The target is an SGNH/GDSL hydrolase family protein from Sphingomonas: MLDCLLLGDSIATGIAAVLNAGGPICAVAARVGAGSGELAAQIAKAGPYPVTIVSMGTNDKRGSTGLDTNLANARMALGRARVLWVLPYDRRAAYSVTQVAFRFGDELIDLAGFATRDRIHPASYREVAAALPK

The starting binder is a nanobody, numbered sequentially along its chain: QVQLVETGGGSVQAGDSLTLSCAASERTDSILTMGWYRQVPGKEREPVAALYIGLGITNYADSVEGRFTISRDNAKNTMYLRMSSLKPEDTAVYYCAALYRISRGYVLFYWGQGTQVTVSS

Predicted complex (target, then binder):
């Protein structure tokens, strides 16, 4: 069993690439372009892990009605796992993710503290990965 | 260092009201979320209410919806929990909590010391 699970979107895949550069440390169920509606399927495919890192929200359309519900349902499905959320650059999506993290007492890292190349992706996934809580 | 200080706890009768206060020591523009948890001895802390700064969104636990109101005074760096129609099951230690973005992308979860609320039937 690997030490961690990466869920979510392209940002999770970028973080996973850095974490796994020296060999498989984390399982990866993330998909480039994934919206929050995919989280349930990603969790079901991957199974349980003691540590789960989730990046989600940037691919949910502004004004769509599923993000908060999908995040809460995904978090409930993760059970007692230690969960770390990666807040997207988009501030409305970031607040939705913060809402679930606060509700469940989860850990967070905020991409807004890192340089971006396009307001969606960090300029350096190495810097983001290095800042993850251990 | 951020400090959160709760005040306003105490003993009341069922049906009474109390208002809890949480004063934050500094850097309120770095707060992502402020809110309240409560804990009954022998049980895990549970979320009660949250205020998501920036968008002004509030959320409440089902058990307190309609009875509790969270609010914030930006000028005083103070958050309030107005609790009305209190019930014996609201008896708990209430903790102020906040999520701060301190440097770069680091987000820290800060806790207050807790304040006791006791509701007698």
């Amino acid at each position: 069993m690997l030490d961690c699970l990466l869920l979510g979107d392209s940002i999770a895949t970028g973080i996973a690439a850095v974490l796994n550069a020296g060999g498989p440390i984390c399982a990866v169920a993330a998909r480039v372009g994934a919206g929050s509606g995919e989280l349930a399927a990603q969790i079901a495919k991957a199974g349980p892990y003691p540590v789960t890192i989730v990046s989600m929200g940037t691919n949910d359309k502004r004004g769509s009605t599923g993000l908060d519900t999908n995040l809460a349902n995904a978090r409930m499905a993760l059970g007692r796992a230690r969960v770390l959320w990666v807040l997207p650059y988009d501030r409305r999506a970031a607040y939705s993710v913060t809402q679930v993290a606060f509700r469940f007492g989860d850990e967070l890292i905020d991409l807004a503290g890192f340089a971006t190349r396009d307001r969606i992706h960090p300029a350096s996934y190495r810097e983001v990965a290095a800042a993850l809580p251990k | 260092q951020v400090q959160l200080v709760e005040t306003g706890g105490g003993s009341v009768q069922a049906g009474d009201s109390l208002t809890l206060s949480c004063a934050a020591s500094e850097r309120t523009d770095s707060i992502l979320t402020m809110g309240w948890y409560r804990q009954v001895p022998g049980k895990e802390r549970e979320p009660v209410a949250a205020l998501y700064i920036g968008l002004g969104i509030t959320n409440y636990a089902d058990s307190v919806e309609g009875r509790f109101t969270i609010s914030r005074d930006n000028a005083k760096n103070t958050m309030y929990l107005r609790m009305s129609s209190l019930k014996p099951e609201d008896t708990a230690v209430y903790y102020c909590a906040a999520l701060y973005r301190i440097s770069r992308g680091y987000v820290l979860f800060y806790w207050g010391q807790g304040t006791q609320v006791t509701v007698s039937s």

All structures and effects on binding are computed predictions, untested by experiment.

The first candidate is R104H in CDR3, where the arginine lies against target F114 and forms a salt bridge with target E127. The variant is expected to bind about as well as the starting design, which remains the template for further mutation. Histidine only grazes target G113, F114 and A131, and binder R101 comes near the like-charged target R91. The salt bridge appears dispensable.

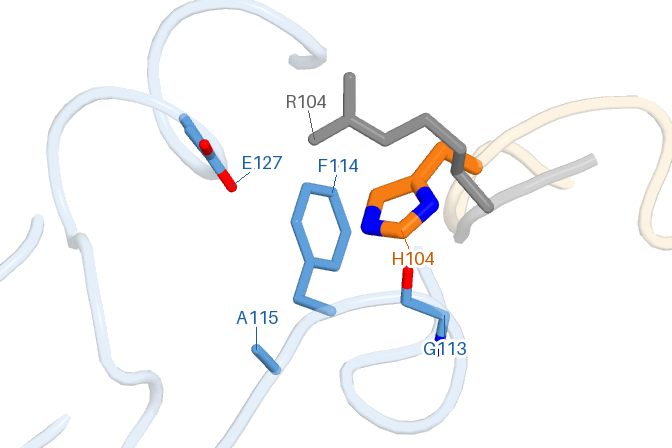
R104H, with the old side chain gray, the new one orange, and target G113, F114, A115 and E127 blue. Only one of the repeated predictions is pictured each time, with dashes for its possible hydrogen bonds; the description keeps to bonds found in a majority of the models.

T33V replaces a CDR1 threonine that rests on target F102. The mutation is predicted to make a far better binder, which becomes the template. Valine keeps the contact, and binder Y106 gains contacts with target L84 and E107. Exchanging a hydroxyl for a methyl probably suits the nonpolar ring of F102.

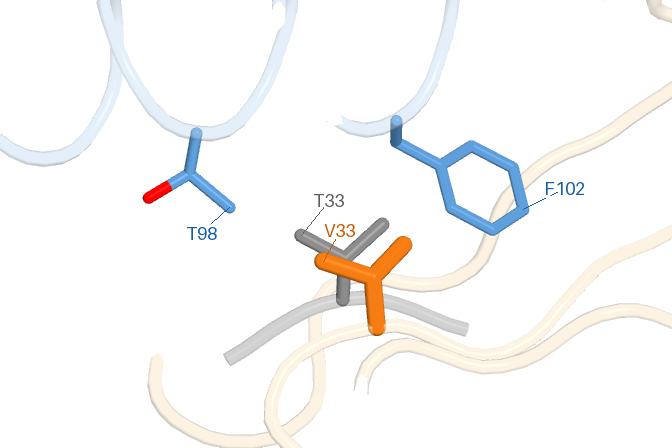
T33V beside target T98 and F102.

V107Q alters a CDR3 valine that meets target L108 through both packing and a backbone hydrogen bond. The modeled variant is a much weaker binder than the template. Both interactions persist, but binder L99 loses target A101 and F102, and binder Y106 loses target L84. A polar amide may unsettle this hydrophobic patch.

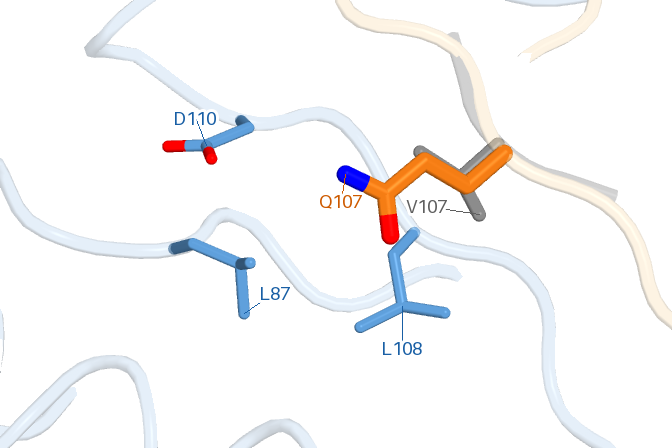
V107Q with target L87, L108 and D110.

V33S puts serine in place of the CDR1 valine touching target F102. Should the binder carry it, predicted affinity falls sharply. No reliable bound arrangement emerges, so the new contacts are unknown, but serine is presumably too small and polar to cover the ring.

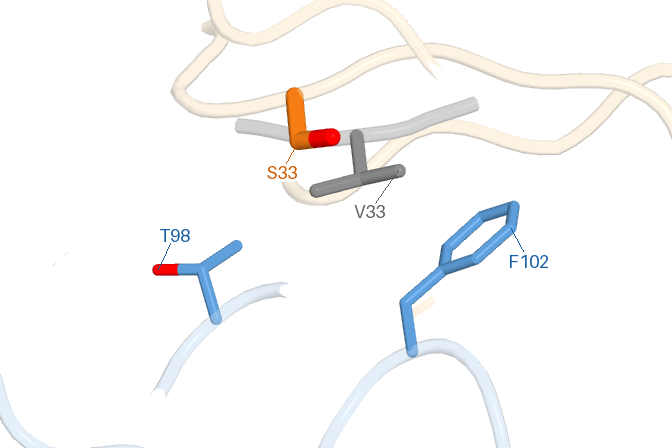
V33S beside target T98 and F102.

G35I adds a side chain at a CDR1 glycine in faint contact with target F102. The short version: much worse predicted binding. The variant cannot be placed on the target with confidence, perhaps because isoleucine fills space that F102 needs.

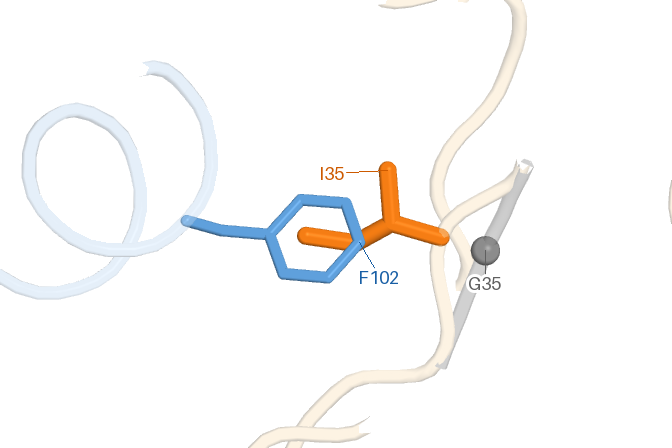
G35I, laid onto the template's pose, with target F102.

Y106M changes a CDR3 tyrosine that lies against target L84, E107 and P133 and hydrogen-bonds to E107. The variant is predicted to bind less avidly than the template. Methionine merely brushes target A131. Binder P47 gains contact with target R103, but losses elsewhere include the backbone bond from binder V107 to target L108. The tyrosine may hold this loop in position.

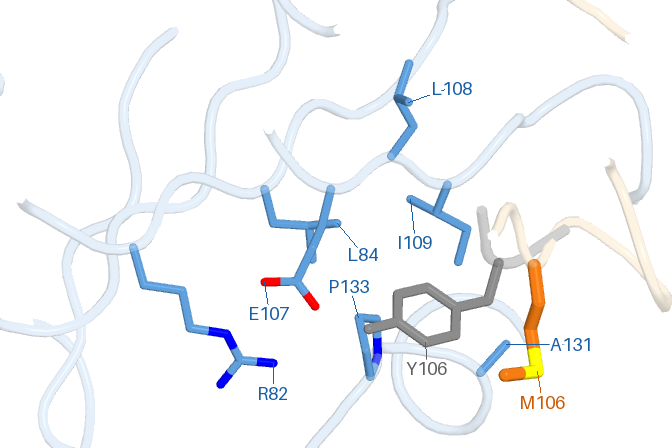
Y106M among target L84, E107, A131 and P133.

V107Y returns to the CDR3 valine that touches target L108 and bonds to its backbone. Against the template, it is predicted to give a far better binder, and it is carried forward with T33V. Tyrosine preserves both interactions, while binder L32 replaces binder L99 against that leucine. A broad ring plausibly covers the patch better than valine or glutamine does.

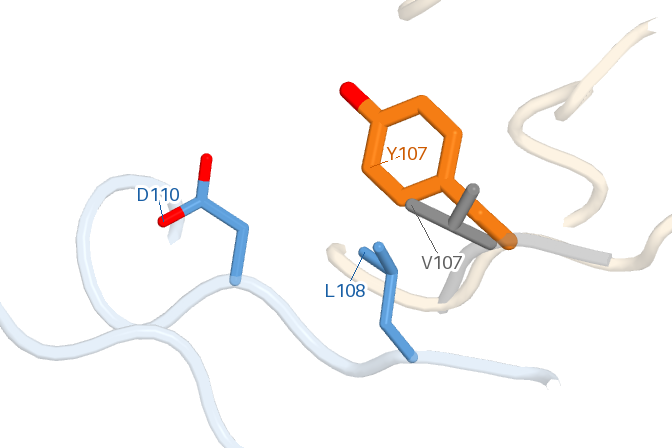
V107Y with target L108 and D110.

L108R changes the binder's own L108, a CDR3 residue resting on target E107. In predicted binding, the variant is no different from the template and is not retained. Arginine gives up that contact and sits near target R82, whose positive charge may offset any attraction to the glutamate.

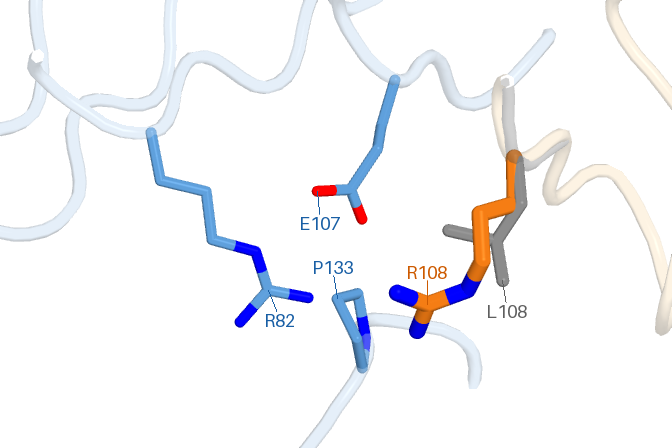
Binder L108R with target R82, E107 and P133.

Y107F removes the hydroxyl from the CDR3 tyrosine paired with target L108. With this mutation, affinity is expected to hold steady, and the template keeps tyrosine. Phenylalanine maintains the packing and the backbone bond, suggesting that the ring accounts for the earlier gain.

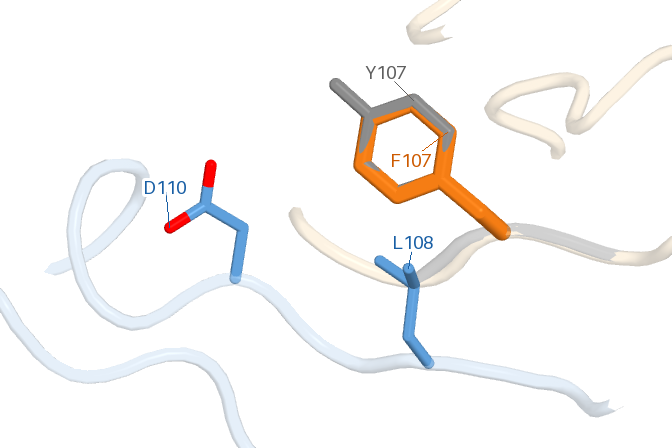
Y107F with target L108 and D110.

Y106V substitutes a short, branched residue for the CDR3 tyrosine spanning target L84, E107 and P133. In brief, predicted binding is worse. Valine touches target I109 and P133 but loses L84 and E107, including the hydrogen bond. As with methionine, hydrophobicity seems no substitute for tyrosine's ring and hydroxyl.

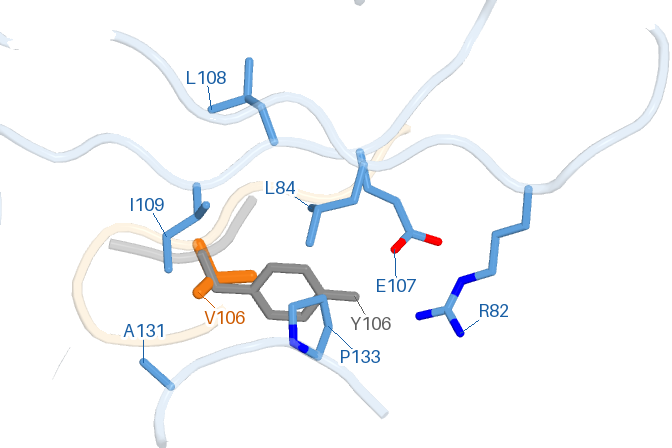
Y106V among target L84, E107, I109 and P133.

M34V shortens a CDR1 methionine that scarcely reaches target F102. The candidate is expected to bind about as well as the template, which stays unchanged. Valine's contact is just as marginal, probably because this side chain mainly serves the nanobody's own core.

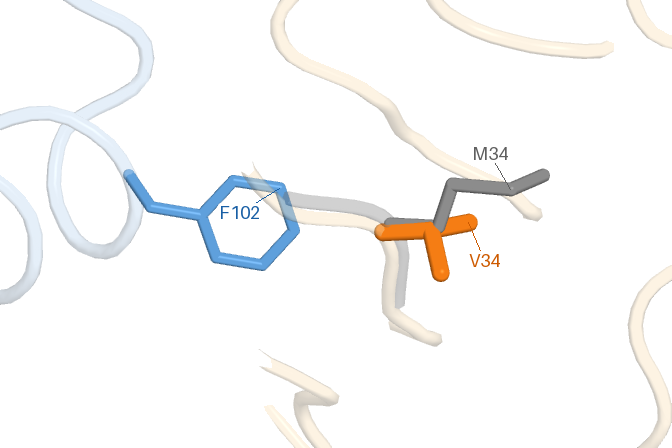
M34V near target F102.

I57T introduces a hydroxyl where a CDR2 isoleucine leans on target Y95. It is predicted to leave binding essentially unchanged and is not adopted. Threonine, similarly branched, still meets the ring, so this contact seems to tolerate some polarity.

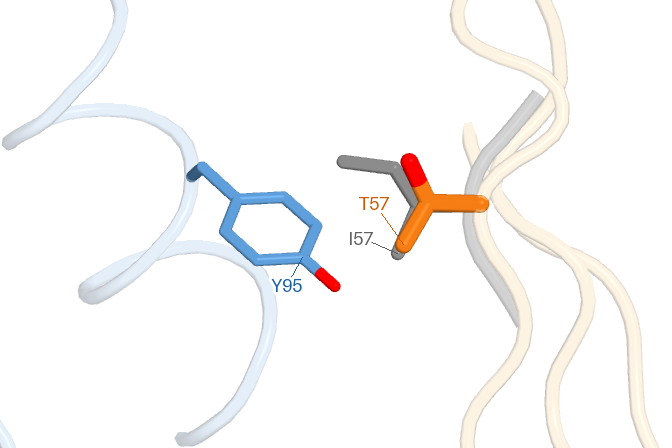
I57T beside target Y95.

L55I exchanges a CDR2 leucine, also against target Y95, for its isomer. The modeled variant binds much like the template, and leucine stays. Isoleucine touches the same tyrosine, so moving the branch apparently reaches no new surface.

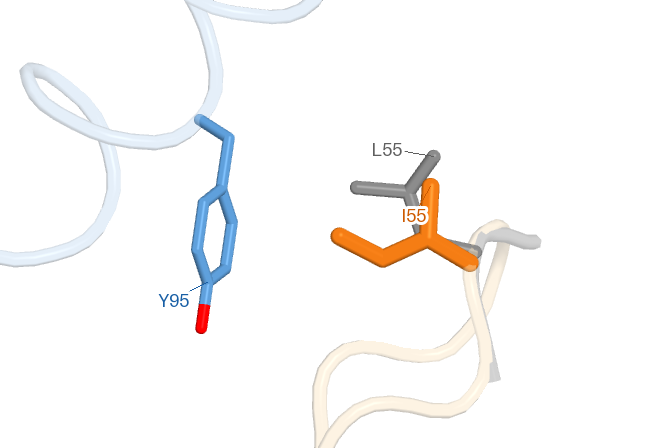
L55I beside target Y95.

L99V trims a CDR3 leucine in contact with target F102. Should the binder carry it, affinity is expected to fall. Valine touches both target F102 and target L108, but binder L32 loses its contact with the latter. The shorter side chain may rearrange the hydrophobic cluster into a poorer fit.

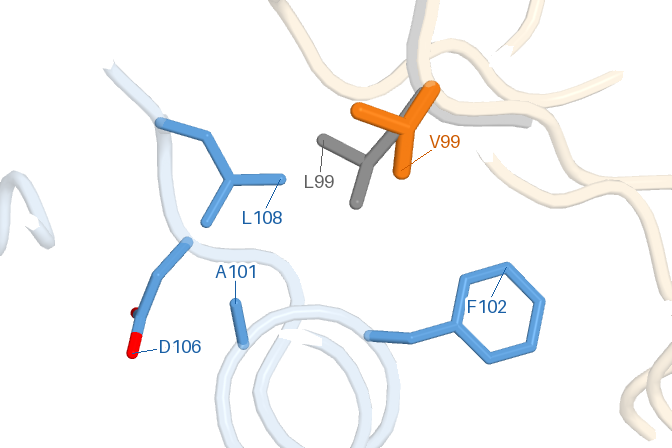
L99V with target A101, F102 and L108.

G105D places an acid at the CDR3 glycine whose backbone hydrogen-bonds to that of target D110. The predicted result, in short, is much worse binding. The bond survives, but the new aspartate presses against D110, and repulsion between the carboxylates is a likely cause. Losing glycine's backbone freedom may add to the cost.

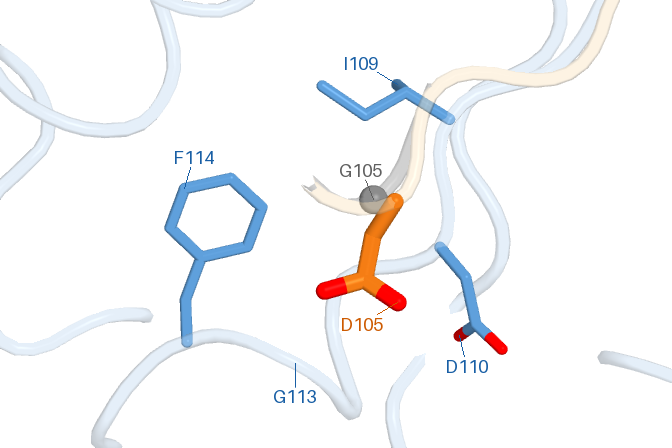
Binder G105D with target I109, D110, G113 and F114.

N59S shortens a CDR2 asparagine that hydrogen-bonds to target Y95 and Q99. The variant is expected to bind about as avidly as the template and is set aside. Serine makes no persistent contact with the target. The lost bonds may be worth little more than those the same groups can make with water.

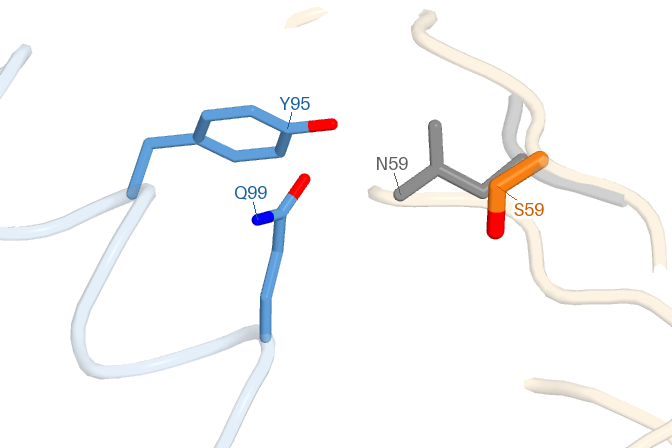
N59S with target Y95 and Q99.

L55F puts an aromatic ring in place of the CDR2 leucine on target Y95. It is predicted to yield a better binder and joins the template. Phenylalanine spreads across target R91, A94, Y95 and T98, probably burying helix surface that neither leucine nor isoleucine covers.

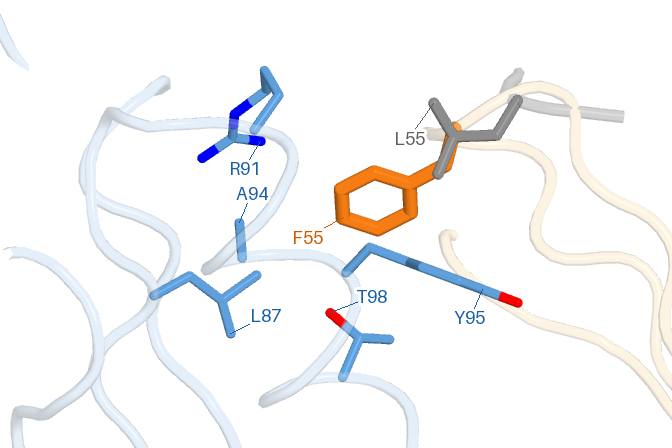
L55F with target R91, A94, Y95 and T98.

Y52F takes the hydroxyl from a CDR2 tyrosine lying along target Y95, T98 and Q99. The variant is computed to be no different from the template in binding, and tyrosine remains. Phenylalanine meets the same residues, which implies that the ring does the work.

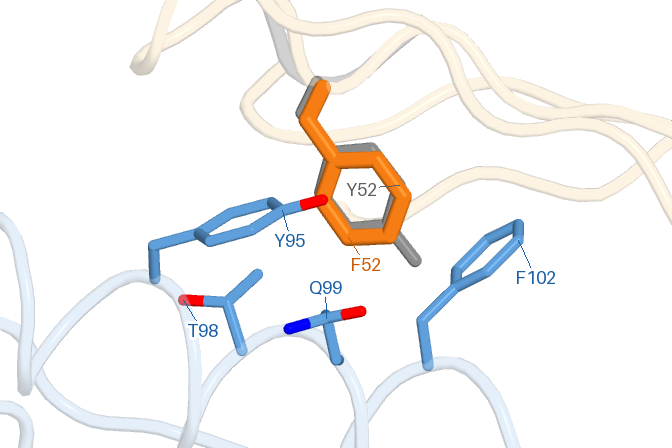
Y52F with target Y95, T98, Q99 and F102.

The best design overall carries T33V/L55F/V107Y. Its interface is modeled with confidence, and it is predicted to bind far better than the starting nanobody.

Its sequence is: QVQLVETGGGSVQAGDSLTLSCAASERTDSILVMGWYRQVPGKEREPVAALYIGFGITNYADSVEGRFTISRDNAKNTMYLRMSSLKPEDTAVYYCAALYRISRGYYLFYWGQGTQVTVSS

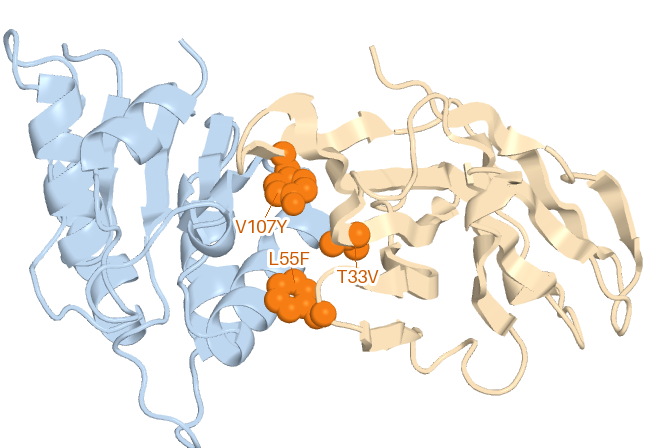
The final complex, with the target pale blue, the binder pale orange and the side chains that differ from the start as orange spheres.

Against this target, the predictions favor a close, nonpolar fit around target F102, which is surrounded by binder V33, Y37, A50, A97, L99 and F109. Of the residues tried there, valine is preferred at 33, leucine at 99 and glycine at nearby 35. Aromatic rings are favored on either side: phenylalanine at binder 55, along the helix bearing target Y95, and tyrosine or phenylalanine at binder 107, over target L108. Either ring also serves at binder 52. CDR3 pairs its backbone with target L108 and D110, and does best with glycine at 105 and tyrosine at 106.

The predictions disfavor small polar residues at binder 33, bulk at 35, a shorter side chain at 99, an acid at 105, nonaromatic replacements at 106 and an amide at 107. They are largely indifferent to the mutations tried at binder 34, 57 and 108, and even to losing the R104 salt bridge or the N59 hydrogen bonds. Well-fitted hydrophobic and aromatic surface appears to count for more than those polar links.